# A helical minibinder on PTS transporter subunit EIIB

The surface this binder covers is a stretch of β-strands bordered by loops, offering positive charges, small polar groups and exposed hydrocarbon side chains. It belongs to PTS transporter subunit EIIB from Bacillales, and the sequence shown may be one domain of that protein. The binder is a 79-residue minibinder that meets it with two helices.

Target sequence: MKYEQLAKDILKNVGGKENINSVFHCITRLRFKLKDENIANTKEIEKLDGVISVIKSGGQYQVVIGNHVPDVFSAVLE

Starting binder sequence: SNLSPEERQAAIAEHQNFIREDLKLVAKLLKQGPKKREATSQIAYAIEVHGQMLAGLDPGRFAKAHKKYKKMYEDFMAQ

Co-folded model of the target and the binder:
């Protein structure tokens, strides 16, 4: 599974690094604090292979990845 | 243990919210059929871990729920 490409596609569709204030992860989710959530293309992110769902909660834009979220998170930080 | 009462209640609420959202997601994934089996099992794992955390924070309230979530995950893994 190619986590670098998934990370690149997520980054593109949340509006790039310039739209990201911070990113963290939990057990299955990437948790973005975005500058402007309206820039994020949620429908496109939900179609990505490796994305289970998108949840907007607690002022965060959360991309549900599953058990491989640490690998995707590491690729996002690159 | 070292958490204030307010911090403990906030942690409980956060784990409960994750479980509520993840239970809804599991239900959705199950309706989508066997092609979602791996995704479903991964979300069930997350529910079990949140349940474990709740049981650690307040065993009297959450030990039975955690046992239920653990069995649910184990049943998905056995398929």
């Amino acid at each position: 599974m190619k986590y670098e490409q998934l990370a690149k596609d997520i980054l593109k569709n949340v509006g790039g690094k310039e739209n990201i204030n911070s990113v963290f992860h939990c057990i299955t989710r990437l948790r973005f604090k975005l500058k402007d959530e309206n820039i994020a293309n949620t429908k496109e992110i939900e179609k990505l292979d490796g994305v289970i769902s998108v949840i907007k909660s607690g002022g965060q834009y959360q991309v549900v990845i599953g058990n491989h979220v640490p690998d995707v998170f590491s690729a996002v930080l690159e | 243990s070292n958490l204030s009462p307010e911090e403990r209640q906030a942690a409980i609420a956060e784990h409960q919210n994750f479980i509520r959202e993840d239970l809804k997601l599991v239900a959705k994934l199950l309706k989508q059929g066997p092609k979602k089996r791996e995704a479903t099992s991964q979300i069930a794992y997350a529910i079990e871990v949140h349940g474990q955390m709740l049981a650690g924070l307040d065993p009297g309230r959450f030990a039975k729920a955690h046992k239920k979530y653990k069995k649910m995950y184990e049943d998905f893994m056995a398929q």

All structures and binding effects here are computed by a model, not measured.

In the starting design, binder helix 1 lies along the target's strands, with Glu14 forming a salt bridge to target Arg31, and Glu21 and Asp22 pairing with target Arg29. Helix 2 touches target Ile52 and the loop residues Ile27 and Asn67. Each candidate is made from the best design so far and compared with it, and every change is in the binder.

## Where the two helices meet the target

With E21R+L25I+Q42N, the predicted complex seems more loosely bound. In the starting design, binder Glu21 pairs with target Arg29, rests on Ile55 and hydrogen-bonds to Ser57. Binder Leu25 lies against target Ser53, and Gln42 hydrogen-bonds to the backbone of target Asn67. The model cannot place the variant reliably. Arginine facing arginine may repel, and asparagine may fall short of the loop, but the effects cannot be separated.

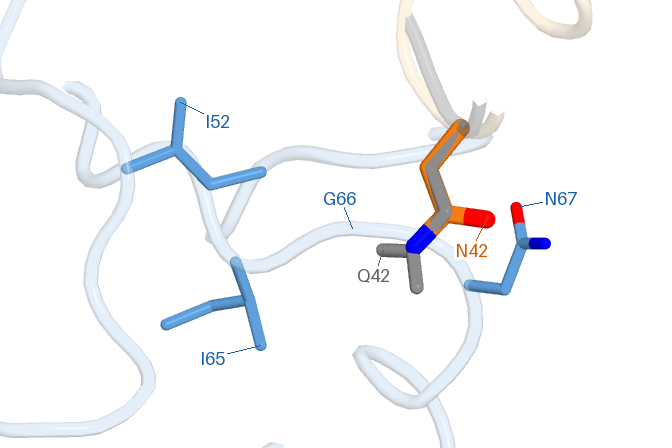
Q42N, with the variant laid onto the earlier design's pose, near target Ile52, Ile65, Gly66 and Asn67; close-ups show old side chains in gray, new ones in orange and target residues in blue. Dashes in these pictures mark polar contacts in a single prediction; some don't hold up in repeat predictions, and the text doesn't count them.

A46V: predicted binding deteriorates against the best design so far. Binder Ala46, on helix 2, only grazes target Ile27 and Thr28, and the valine version has no dependable pose. A branched side chain may crowd this loop or sit less comfortably in the helix.

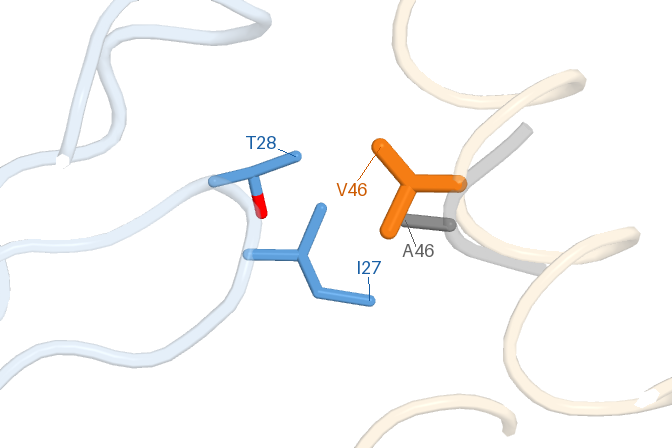
A46V beside target Ile27 and Thr28.

The computed verdict on F18H is a gain. Binder Phe18, on helix 1, leans on target Cys26 and Arg29. Histidine keeps the Arg29 contact and adds a hydrogen bond to target Arg31, so a polar ring may suit this charged neighborhood. F18H is carried forward.

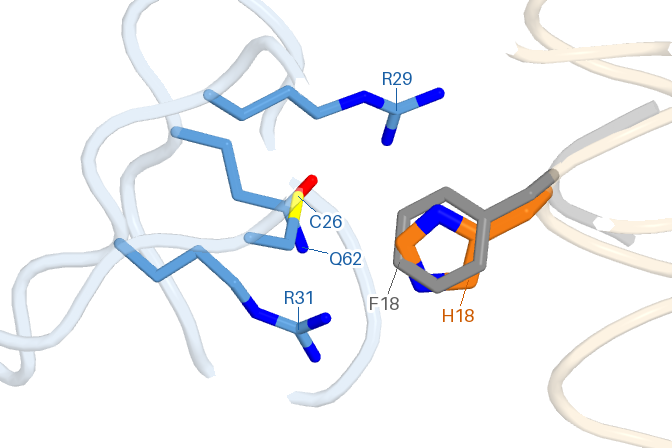
F18H among target Cys26, Arg29, Arg31 and Gln62.

For the I43L variant, the interface is predicted to bind far worse. Binder Ile43, on helix 2, now sits against target Thr28, while leucine leaves the pose uncertain. The two side chains are equal in size but branch differently, which suggests that shape matters here.

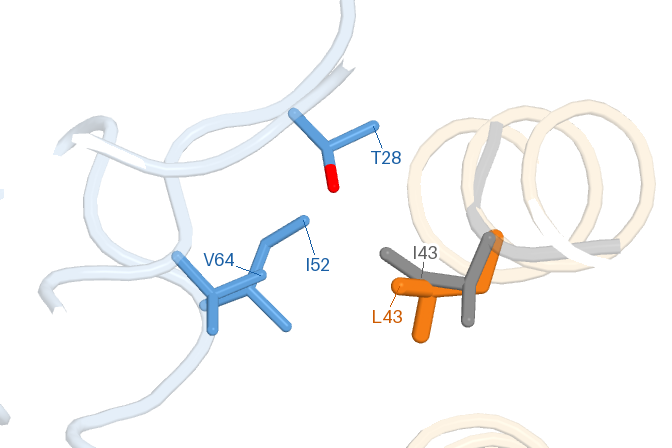
I43L near target Thr28, Ile52 and Val64.

## Around target Ser57

Checked in silico, N17Q+E21R looks like a large downgrade. Binder Asn17 and Glu21 both hydrogen-bond to target Ser57, and the variant cannot be positioned with confidence. Reversing the charge that faces target Arg29 is again a plausible cause, although the longer glutamine may contribute.

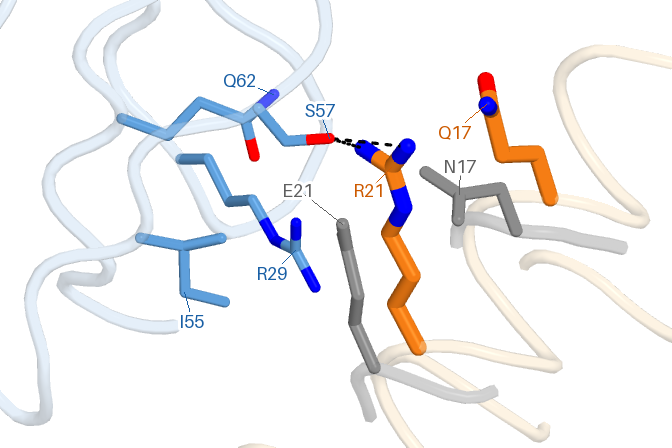
N17Q+E21R near target Arg29, Ile55, Ser57 and Gln62.

The model estimates that N17T boosts binding. Threonine gives up the asparagine's hydrogen bond and only brushes target Ser57. That bond is evidently dispensable, though the contacts do not explain the gain. N17T is kept.

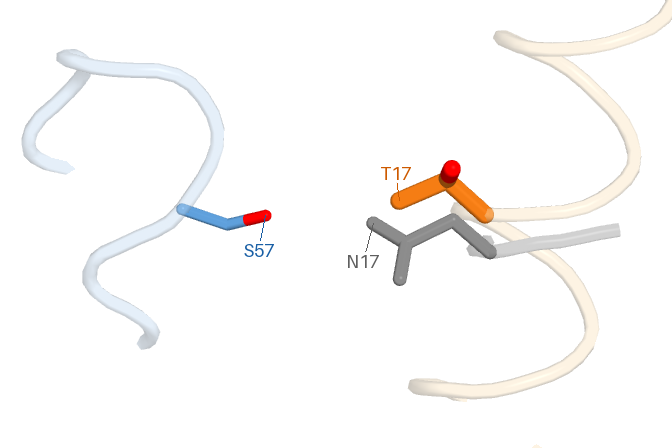
N17T beside target Ser57.

## The arginines and the Ile27 loop

With E14Y+A46E+H50L, the modelled complex seems much more loosely bound. Binder Tyr14 lies against target Arg31 and hydrogen-bonds to it, replacing the salt bridge. Binder Glu46 presses on target Ile27 and Thr28, hydrogen-bonding to the threonine's side chain and backbone. Binder Leu50 loses the hold that histidine has on target Ile27. The new hydrogen bonds apparently fail to repay what is lost, perhaps because placing a carboxylate against the loop strips it of water.

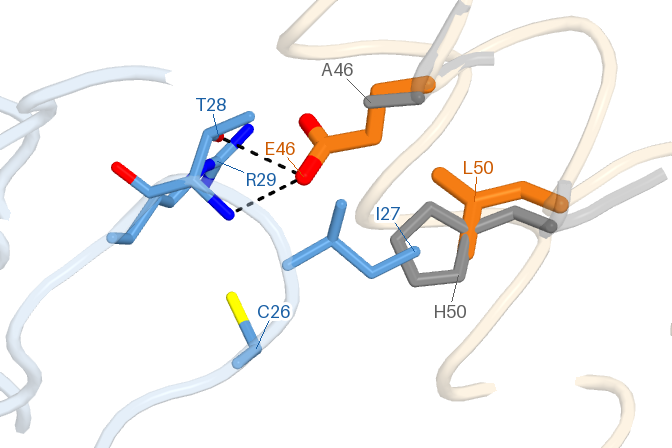
A46E and H50L near target Cys26, Ile27, Thr28 and Arg29.

E21D+V49I: predicted binding falls sharply. Aspartate retains the charge of binder Glu21 but is shorter, so it may not span target Arg29, Ile55 and Ser57. Isoleucine adds bulk where binder Val49 meets target Ile27. With no trustworthy pose, either could be responsible.

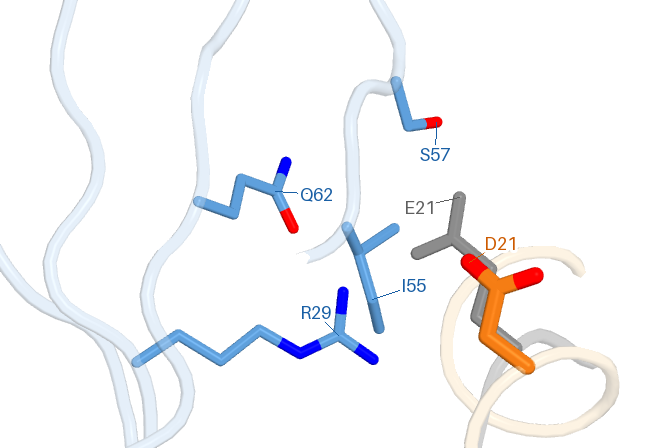
E21D near target Arg29, Ile55, Ser57 and Gln62.

The computed verdict on E14F+E21Q+A39P is a large loss. Binder Phe14 scarcely reaches target Arg31. Binder Gln21 still touches target Ile55 and hydrogen-bonds to Arg29 and Ser57, but carries no charge. Binder Pro39 keeps the alanine's contact with target Ile52, although proline can strain a helix, and binder His18 loses a contact with target Cys26. The missing salt bridges are a likely part of the cost.

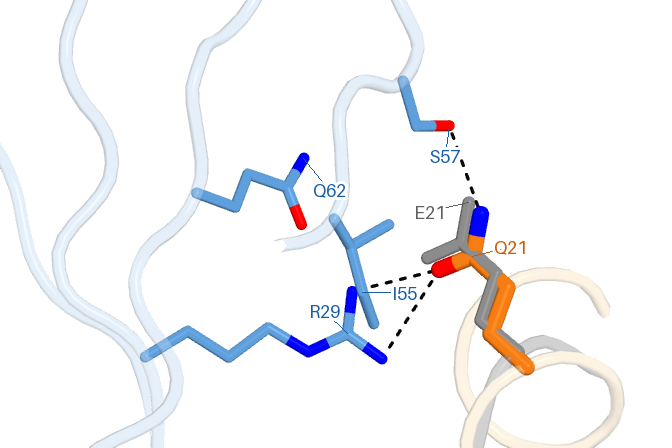
E21Q near target Arg29, Ile55, Ser57 and Gln62.

## Helix 2 away from the target

For the Y45G+E48R variant, the interface is predicted to bind better. Neither binder position touches the target consistently, before or after, so the contacts offer no explanation. Both changes are carried forward.

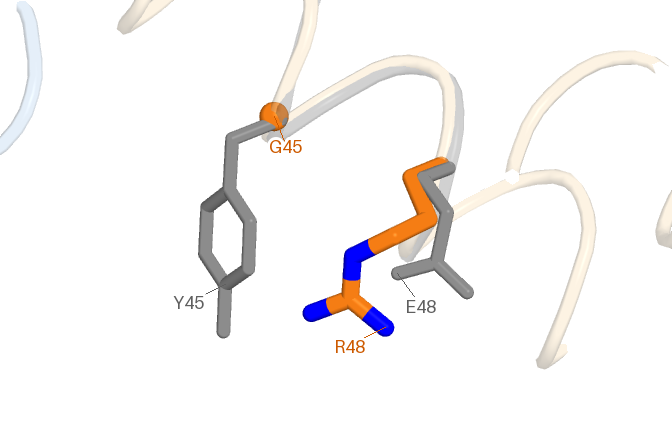
Y45G+E48R, with no target residue close enough to be drawn.

## From the arginines to Ile52 and Asn67

Checked in silico, E14L+Q42L looks like a major downgrade. Binder Leu14 has no lasting contact where glutamate pairs with target Arg31. Binder Leu42 still rests on target Asn67 but cannot hydrogen-bond to its backbone, and binder Leu25 slips off target Val64. Hydrocarbon seems a poor substitute at one or both of these polar sites.

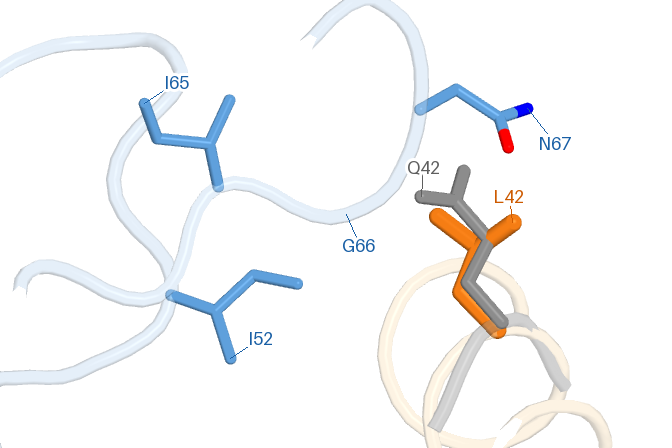
Q42L near target Ile52, Ile65, Gly66 and Asn67.

The model estimates that L29F+A46Y greatly diminishes binding. Binder Leu29 normally nestles against target Ile52, and Ala46 lies just off target Ile27 and Thr28. The variant has no reliable placement, possibly because one or both aromatic rings are too large to fit.

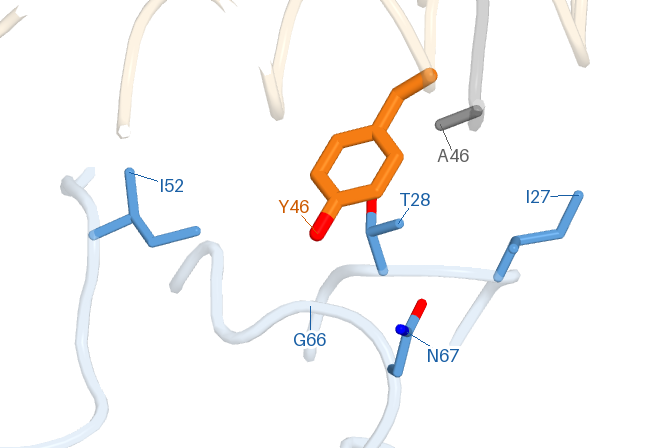
A46Y near target Ile27, Thr28, Ile52, Gly66 and Asn67.

With H18F, the predicted complex seems about as tightly bound. At this stage binder His18 rests on target Cys26 and Arg29 without its earlier hydrogen bond, and phenylalanine touches both of these as well as Arg31. Histidine's advantage thus appears to depend on the surrounding sequence. The best design so far retains His18.

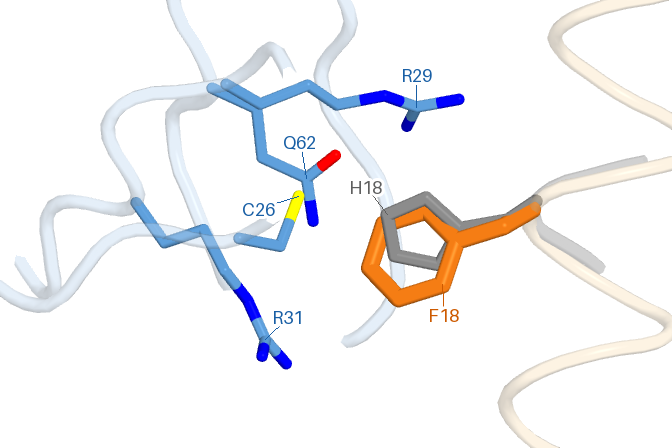
H18F among target Cys26, Arg29, Arg31 and Gln62.

E14Q+E21Q+L29M: predicted binding deteriorates. Binder Gln14 drifts from target Arg31, while Gln21 touches target Arg29 and Ile55 and hydrogen-bonds to Arg29 and Ser57. Binder Met29 preserves the contact with target Ile52, but Leu25 loses target Val64. Glutamine nearly matches glutamate in shape, which points toward charge as the missing ingredient, though methionine may share the cost.

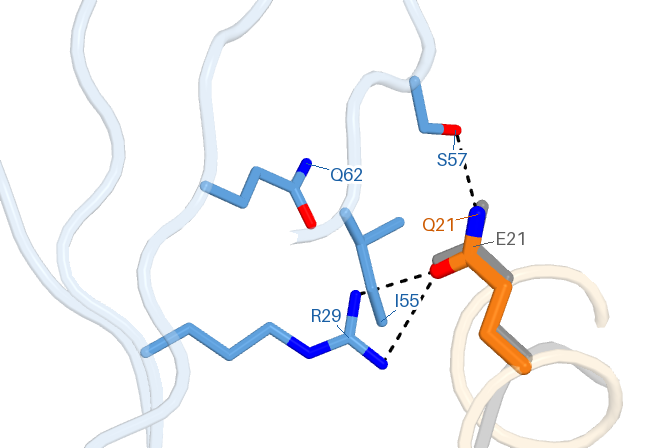
E21Q beside target Arg29, Ile55, Ser57 and Gln62.

The computed verdict on H18Q+E38D+A44L is a gain. Binder position 18 trades ring contacts with target Cys26 and Arg29 for a backbone hydrogen bond with Arg29. Binder positions 38 and 44, on helix 2, have no persistent target contact in either form. The new bond may help, but no change can be credited alone. All three are kept.

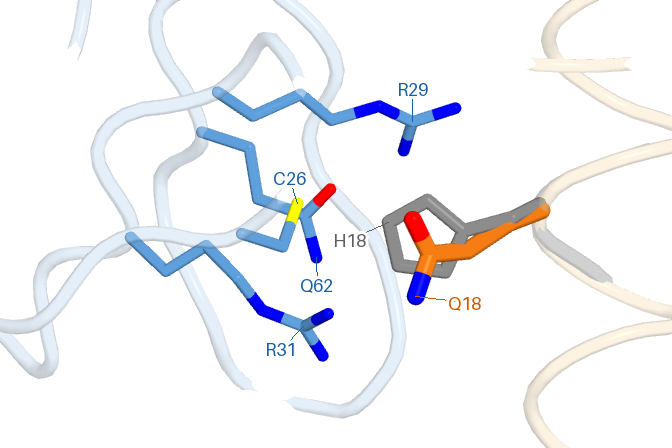
H18Q among target Cys26, Arg29, Arg31 and Gln62.

For the A46P variant, the interface is predicted to bind far worse. Binder Ala46 now rests on target Ile27, and proline touches Thr28 as well, yet binder Gln18 loses its hydrogen bond with target Arg29. Proline lacks the backbone NH that a helix relies on, so it may distort helix 2 and shift the whole binder.

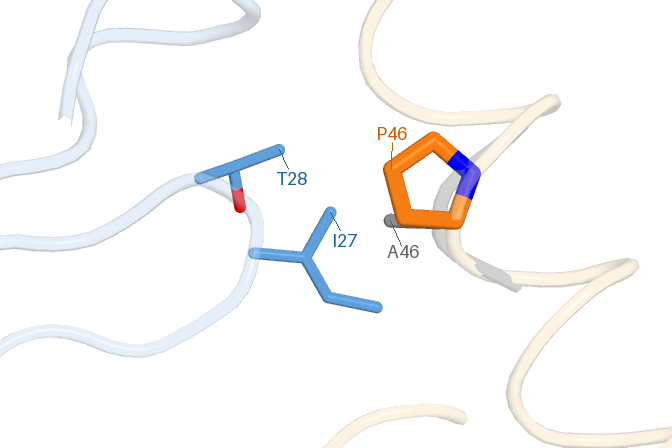
A46P beside target Ile27 and Thr28.

## What the surface asks of a binder

The best design overall differs from the start by N17T+F18Q+E38D+A44L+Y45G+E48R. It is predicted to bind far better, and its interface is modelled with confidence.

Final binder sequence: SNLSPEERQAAIAEHQTQIREDLKLVAKLLKQGPKKRDATSQILGAIRVHGQMLAGLDPGRFAKAHKKYKKMYEDFMAQ

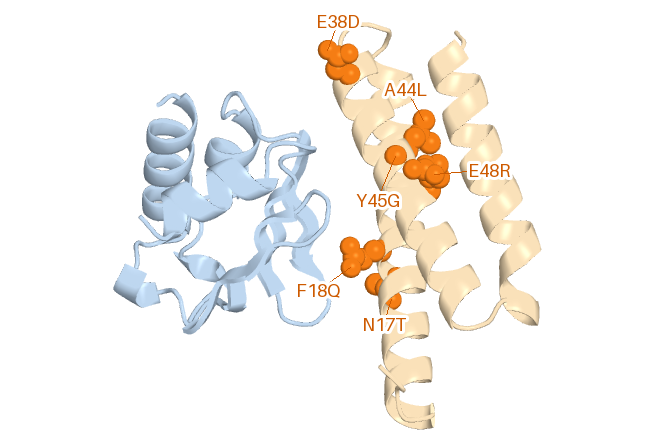
The whole final complex, with the target in pale blue, the binder in pale orange and side chains that differ from the start as orange spheres.

The predictions favor acidic side chains facing the target's arginines: binder Glu14 against Arg31, and Glu21 and Asp22 against Arg29. Every candidate that replaces Glu14 or Glu21 fares worse, although always with other changes present, and Asp22 is untested. Nearby, binder position 17 does better with threonine than asparagine, and position 18 accommodates either a ring or glutamine.

Around target Ile52, the favored design uses aliphatic side chains at binder Leu25, Leu29 and Ala39, with Leu25 also reaching target Ser53 and Val64. At the loops, binder Gln42 supplies a hydrogen bond to the backbone of target Asn67, Ile43 fits against target Thr28, and Ala46, Val49 and His50 cover target Ile27.

The clearest things to avoid, each tested alone, are leucine at binder position 43 and valine or proline at 46, where small, helix-friendly alanine outperforms every candidate with a replacement. The combined changes also argue against neutralizing, shortening or reversing the glutamates, and against removing the polar groups at binder positions 42 and 50.